# Shaping a nanobody against a DUF4829 domain

How can a binder cover a surface where hydrophobic side chains lie among arginines? Nonpolar groups favor burial, while charged groups need water or a polar partner. The site studied here, on a DUF4829 domain-containing protein from Actinomadura, posed this problem across helices, strands and loops.

Target sequence: MSQAAVQVMWTVDAAIDRGQGDAYRRARPFLTPEYAARSDAQPLGAVPSAWRDHRAYARVRLAPQTPEDGVPPDNARTAHRQWEVTVTPVGRDGWKGPSTRAVAFVTLTRGAGDAWRVSGVTTA

Starting nanobody: QVQLVESGGGLVQAGGSLRLSCAASGFSLRNAILWWYRQAPGKEREWVAAIYVKGGDTWYADSVKGRFTISRDNAKNTVYLQMNSLKPEDTAVYYCNVVPVDDDGEATLYWGQGTQVTVSA

Backbone model:
Amino acid sequence: MSQAAVQVMWTVDAAIDRGQGDAYRRARPFLTPEYAARSDAQPLGAVPSAWRDHRAYARVRLAPQTPEDGVPPDNARTAHRQWEVTVTPVGRDGWKGPSTRAVAFVTLTRGAGDAWRVSGVTTA
Amino acid sequence: QVQLVESGGGLVQAGGSLRLSCAASGFSLRNAILWWYRQAPGKEREWVAAIYVKGGDTWYADSVKGRFTISRDNAKNTVYLQMNSLKPEDTAVYYCNVVPVDDDGEATLYWGQGTQVTVSA
């Protein structure tokens, strides 16, 4: 679940998206209602002009990481995941932009009988 | 060589039903996340339903919950949207979006061209 949500959040496509927020909104079905509402209120970056010029889309690669020290262990209601996120822009005109990397720290929560949902993502 | 094709749209009277299909070629939907979106004239694109095909988990927008059902047929590499109790407000072009996930975690967003659904009063 956390892999899928994080992949979606980074799948920006300059041909159809105005900014990072459009990619985040695709992930809303996987988010808790509280986190979804908070994410809507946050300003998110626009698609870079180089991506628009080349009608670029993201190729997103995730690699799992060992959670950092001090992260609580998983339990029946809370889990933590950590992903290295590599985004490579690919232009529809053959342009290839530089890859970027980030680390996504994902919190998941679950109500009794409910599916796991992403309740927070922070990046570094 | 990757292709995503929506079909099953058409004209139907209010209260009627339609089943939309989203068929993939060139990649497997088995480990994919798929969304249905719709866009009515003069409106922003609206999310309708989603499925995480691997786990079978499904999600629906409040406006369609109880009326629409998303399902899959892995043998046909196809996801369906069954739309019942249709209303004029459901009139829109319906799109599927897909992010296939493979074992190494690589992902790219794919879009179909859409299929028109028109619900007459």

All structures and shifts in binding described here came from computation, not experiment. Each trial altered the best design so far, called the template, and was compared with it. Residues are numbered sequentially along each chain, not by an antibody scheme.

## 1. Ile33Val and Asp102Glu

If Ile33Val and Asp102Glu were made together, binding was predicted to be better. In CDR1, Ile33 had rested against target Ala4 and Phe30, whereas the smaller valine met Val8 and Phe30. In CDR3, Asp102 had only grazed target Gln3, with which Glu102 formed a backbone hydrogen bond.

Other CDR3 contacts shifted too. Among them, binder Thr108 gained a hydrogen bond to the backbone of target Ala58, while binder Gly105 lost its bonds to target Gln7 and Leu62. Neither change could be credited alone, and both entered the template.

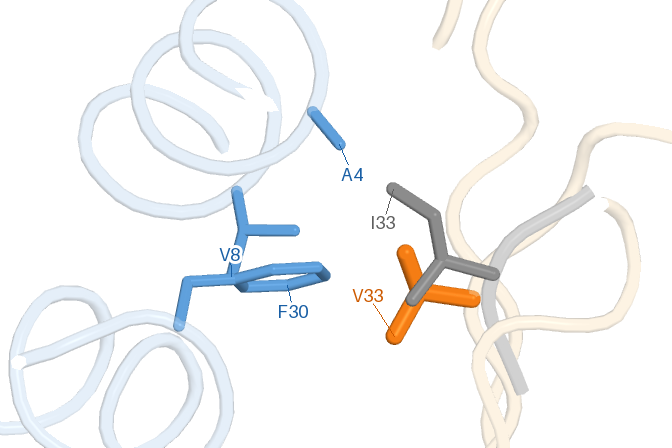
Ile33Val beside target Ala4, Val8 and Phe30, with the old side chain gray, the new one orange and target residues blue. The close-ups each come from a single predicted structure, whose polar contacts are dashed; the text counts only contacts that most of the models share.

## 2. Leu109Tyr

For Leu109Tyr, the direction of predicted binding was downward. This CDR3 leucine had lain against target Ile16. Tyrosine kept that contact and added packing and a hydrogen bond with target Arg26, but binder Trp111 lost its hydrogen bond to target Asp13. The ring may have cost its neighbor more than it contributed, and Leu109 stayed.

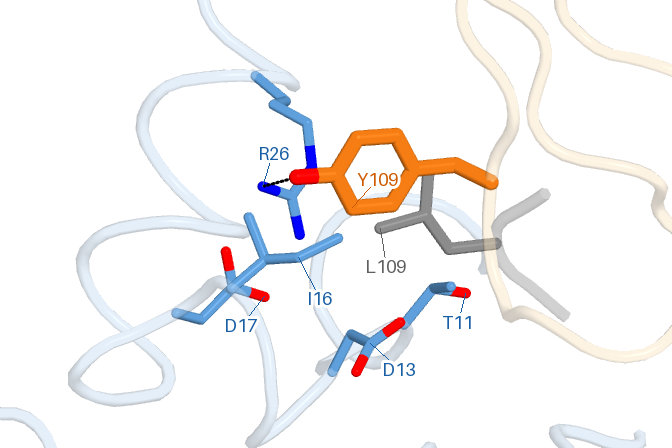
Leu109Tyr near target Asp13, Ile16 and Arg26.

## 3. Val33Thr, Pro100Leu and Glu102Asp

Consider Val33Thr, Pro100Leu and Glu102Asp, which together improved predicted binding. Thr33 traded target Val8 and Phe30 for Pro29. Pro100 had brushed target Gln7, while Leu100 found no lasting partner. The restored Asp102 gave up the bond to target Gln3 for a salt bridge with Arg59.

Binder Asp57 and Glu106 also gained salt bridges, to target Arg117 and Arg61 respectively, although binder Tyr52 and Val99 lost some packing. Removing proline may have freed CDR3 to pair its charges better, but no change was isolated. All three were carried forward.

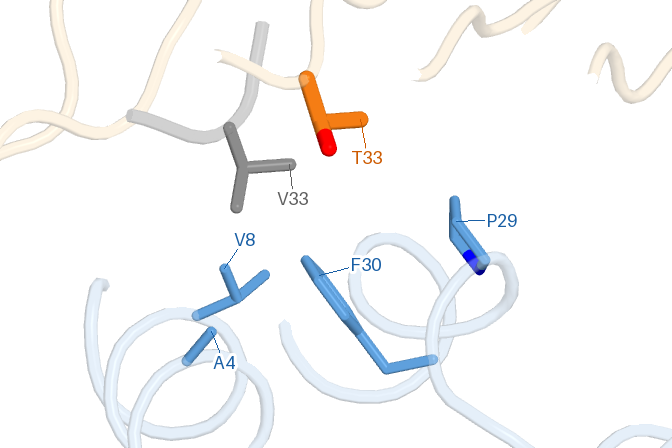
Val33Thr near target Ala4, Val8, Pro29 and Phe30.

## 4. Val99Leu, Ala107Ser and Thr108Gly

When Val99Leu, Ala107Ser and Thr108Gly were made, binding was expected to be much poorer. In the template's CDR3, Val99 had touched target Val8, Thr108 had touched target Tyr57, and Ala107 had sat against target Gln7 while bonding backbone to backbone with Val60. The variant could not be placed reliably, so its contacts were unknown. Glycine might have loosened the segment paired with the target strand. The template was retained.

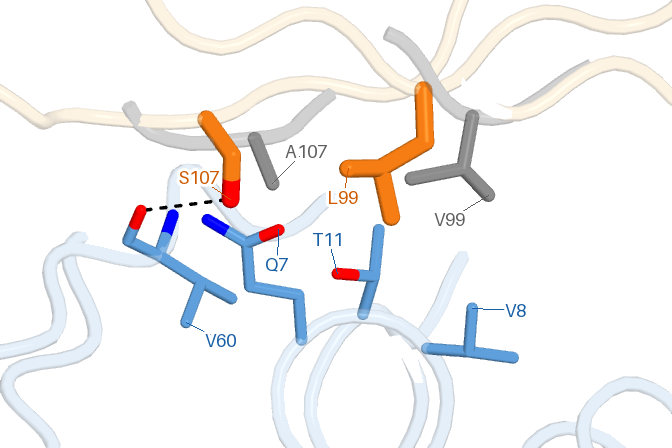
Ala107Ser and Val99Leu with target Gln7, Val8, Thr11 and Val60.

## 5. Glu106Trp

For Glu106Trp, predicted binding moved upward. This CDR3 glutamate had packed against target Arg59 and Arg61 and formed salt bridges with both. Tryptophan kept the packing and extended it to target Val60 and Thr86.

An indole ring can lie along arginine's aliphatic stem or face its flat, charged tip. The broader coverage apparently outweighed the lost salt bridges, including that between binder Asp57 and target Arg117. Trp106 joined the template.

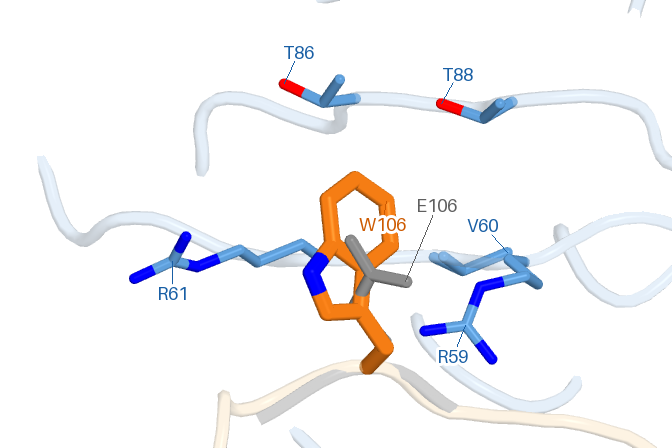
Glu106Trp near target Arg59, Val60, Arg61 and Thr86.

## 6. Asp104Ser and Gly105Arg

Consider Asp104Ser with Gly105Arg, a CDR3 pair that worsened modelled binding. Ser104 preserved the backbone hydrogen bond to target Arg61. Arg105, like glycine, only skimmed target Val60 and Arg61, with a faint added touch on Leu62. These contacts did not explain the decline, though a more positive loop may have been unwelcome beside the target's arginines. Neither change was kept.

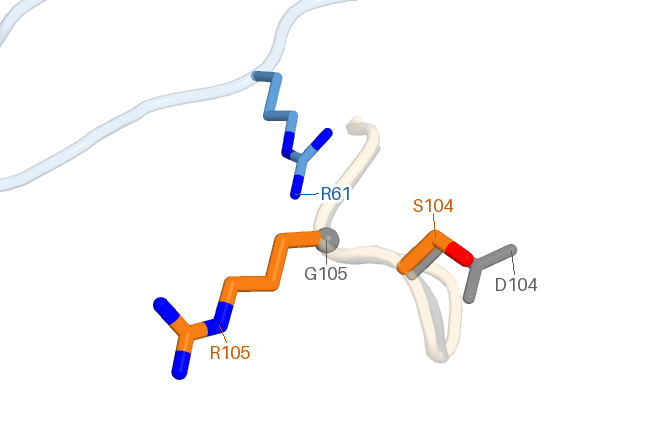
Gly105Arg and Asp104Ser near target Arg61.

## 7. Asp102Tyr, Asp104Gln and Ala107His

If Asp102Tyr, Asp104Gln and Ala107His were combined, binding was predicted to be far poorer. The original residues had supplied the salt bridge to target Arg59 and backbone hydrogen bonds to target Arg61 and Val60. No dependable arrangement emerged for the variant. Lost negative charge and crowding at binder position 107 were both plausible causes. The template stood.

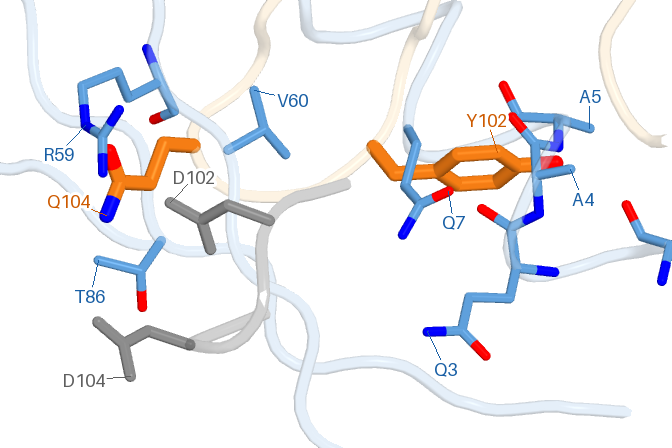
Asp104Gln and Asp102Tyr, overlaid on the template's pose, with target Gln3, Gln7, Arg59 and Val60.

## 8. Asp104Met and Thr108Asp

For Asp104Met with Thr108Asp, computed binding went sharply downward. Met104 retained the backbone bond to target Arg61. Asp108 left target Tyr57 to pack and form a salt bridge with Arg59, and binder Asp57 regained its bridge to target Arg117. The new ion pairs perhaps failed to repay the lost tyrosine contact or the charge removed at position 104. Both changes were discarded.

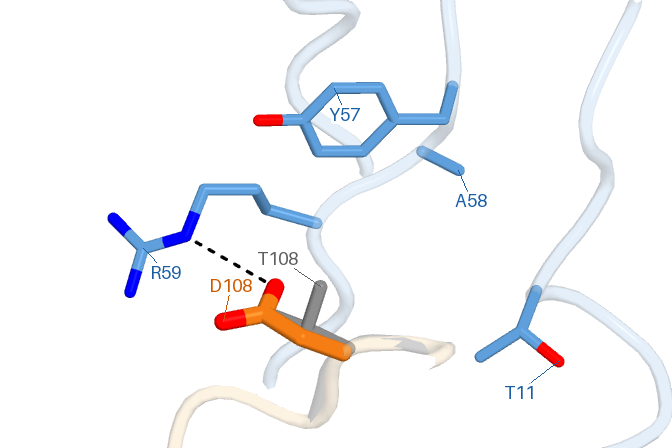
Thr108Asp near target Tyr57, Ala58 and Arg59.

## 9. Thr33Phe and Thr108Ile

Consider Thr33Phe and Thr108Ile, which greatly weakened predicted binding. Thr33 made only glancing contact with target Phe30 in this template, whereas phenylalanine pressed against Pro29 and Phe30. Ile108 kept target Tyr57 and added Arg59. Binder Trp35, however, lost its contact with target Phe30, suggesting that the new ring competed with existing packing. The template was unchanged.

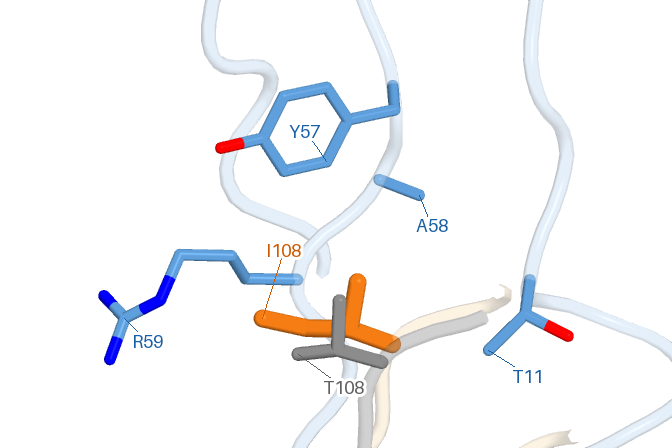
Thr108Ile near target Thr11, Tyr57, Ala58 and Arg59.

## 10. Asp57Tyr, Asp102Glu and Ala107Glu

When the binder received Asp57Tyr, Asp102Glu and Ala107Glu, binding was expected to be much poorer. Asp57, in CDR2, had scarcely reached target Arg117, Asp102 had paired with target Arg59, and Ala107 had engaged target Gln7 and Val60. The variant's placement was too uncertain to assign contacts. Glutamate may have been too large for the alanine's space, but its effect could not be separated from the others. None was adopted.

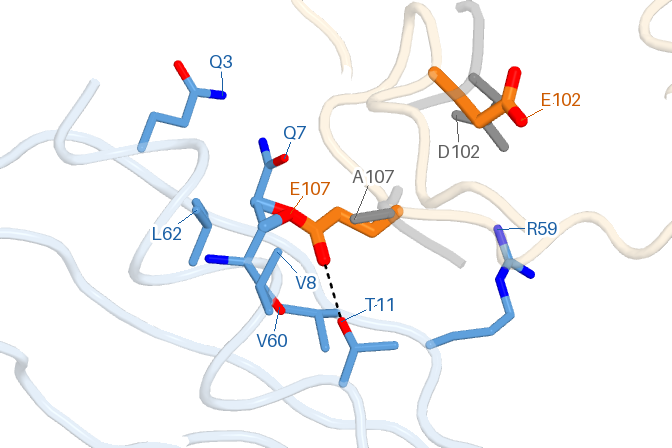
Ala107Glu and Asp102Glu with target Gln3, Gln7, Arg59 and Val60.

## 11. Val101Ser, Trp106Asp and Leu109Asp

For Val101Ser, Trp106Asp and Leu109Asp, the predicted direction was steeply downward. Val101 had lightly touched target Gln7, Trp106 had covered the strand surface around target Arg59 and Arg61, and Leu109 had leaned on target Arg26. With all three made polar, no trustworthy complex was obtained. Negative charge seemed a poor substitute for nonpolar bulk, even near arginines, and the variant was dropped.

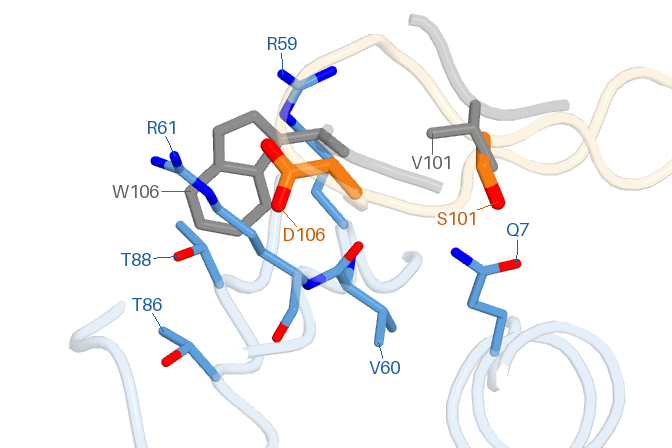
Trp106Asp and Val101Ser, overlaid on the template's pose, with target Gln7, Arg59, Arg61 and Thr86.

## 12. Thr33Phe, Gly105Ala and Thr108Ile

Consider Thr33Phe, Gly105Ala and Thr108Ile, which left modelled binding far worse. Phe33 spread over target Val8, Arg26 and Phe30, well beyond threonine's reach. Ala105 gained a backbone hydrogen bond to target Gln7, and binder Val99 reached target Thr11. Against this, Ile108 lost target Tyr57, and binder framework residues Glu44 and Trp111 lost their packing on target Arg18 and hydrogen bond to target Asp13, respectively. Local gains may have disturbed the wider fit, and the template stayed.

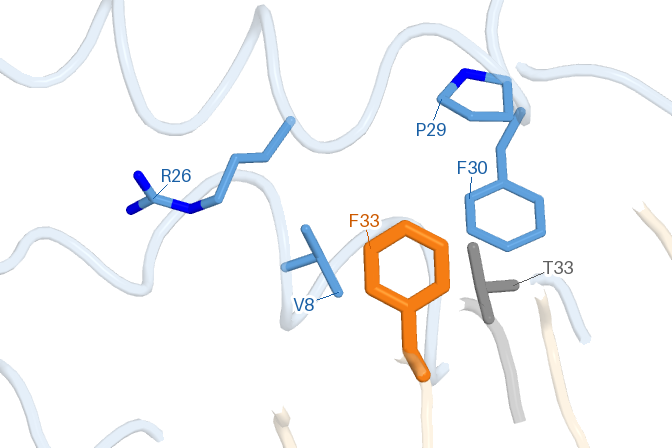
Thr33Phe near target Val8, Arg26, Pro29 and Phe30.

## 13. Thr33Leu

If Thr33Leu was made alone, binding was predicted to be far poorer. Leucine settled against target Phe30, which threonine had only grazed, so the contacts did not account for the loss. By inference, this position suited a small, partly polar side chain better than a larger hydrophobic one. Thr33 remained.

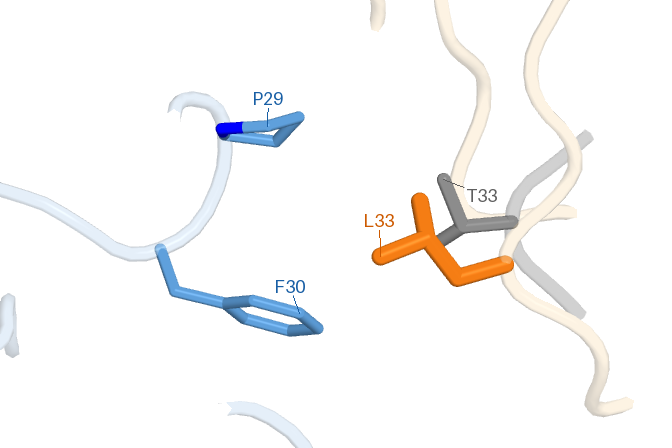
Thr33Leu near target Pro29 and Phe30.

## 14. Thr33Ile and Val99Ile

For Thr33Ile with Val99Ile, expected binding moved downward. Ile33 made fuller contact with target Phe30, and Ile99 added target Thr11 to the existing Val8 contact. As in trial 9, binder Trp35 lost target Phe30, again suggesting a cost of bulk at position 33, although Ile99 could have contributed. Neither was retained.

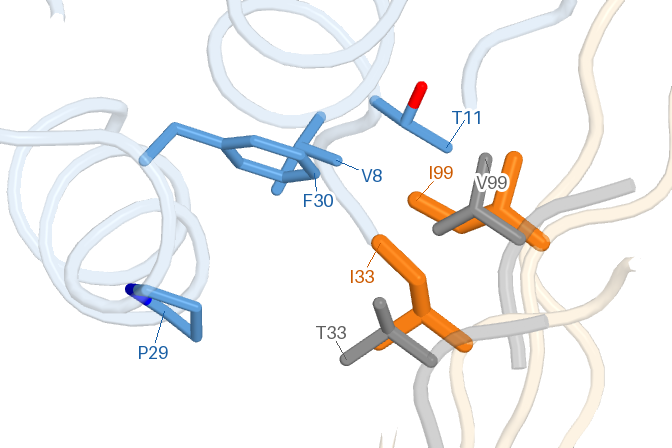
Val99Ile and Thr33Ile near target Val8, Thr11, Pro29 and Phe30.

## 15. Asp102Trp

Consider Asp102Trp, which greatly worsened predicted binding. The salt bridge from this position to target Arg59 disappeared, and tryptophan found no stable contact. Binder Asp104 paired with that arginine instead, apparently without making up the loss. Aspartate seemed to suit position 102 in this template, and it stayed.

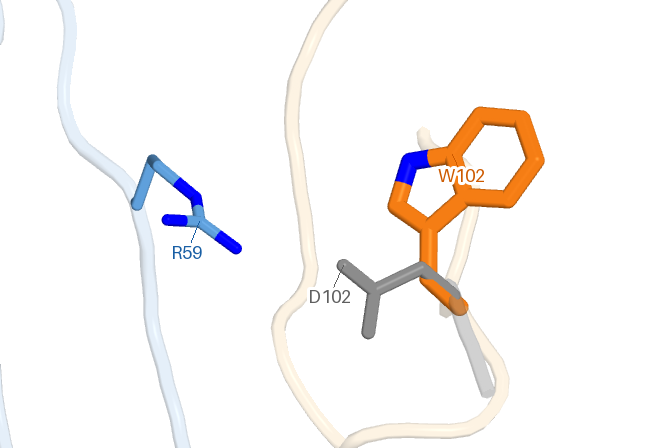
Asp102Trp near target Arg59.

## The resulting design and the target's preferences

The best design overall came from trial 5 and was predicted to bind far better than the starting nanobody. Its net changes were Ile33Thr, Pro100Leu and Glu106Trp, and its interface was modelled with confidence.

Final sequence: QVQLVESGGGLVQAGGSLRLSCAASGFSLRNATLWWYRQAPGKEREWVAAIYVKGGDTWYADSVKGRFTISRDNAKNTVYLQMNSLKPEDTAVYYCNVVLVDDDGWATLYWGQGTQVTVSA

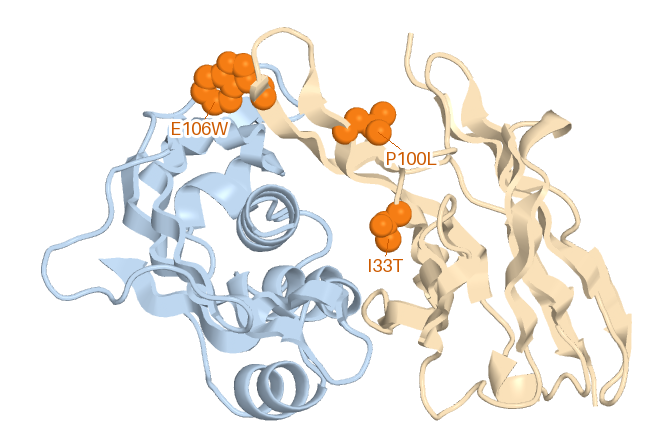
The whole final complex, with the target pale blue, the binder pale orange and side chains that differ from the start shown as orange spheres.

The predictions favored a CDR3 fitted along the target's strand: a broad aromatic at 106 over target Arg59, Val60, Arg61 and Thr86, and aspartate at 102 paired with target Arg59. They also favored a small alanine at 107, backbone-bonded to target Val60, and threonine at 108 against target Tyr57, though these were only varied alongside other changes.

Over the helices and loops, the favored design relied on hydrophobic and aromatic side chains. Binder Trp35 covered target Val8, Arg26 and Phe30, while binder Trp59, Val99 and Leu109 met target Pro29, Val8 and Arg26, respectively. The framework contributed as well, notably Trp111 at target Asp13 and Ile16, and Glu44 in a salt bridge with target Arg18.

The predictions favored keeping binder position 33 small, as threonine, and disfavored tyrosine at 109 and combinations that made CDR3 more positive or stripped its nonpolar side chains. Extra contacts or salt bridges did not by themselves signal better predicted binding, and had to be weighed against what they displaced.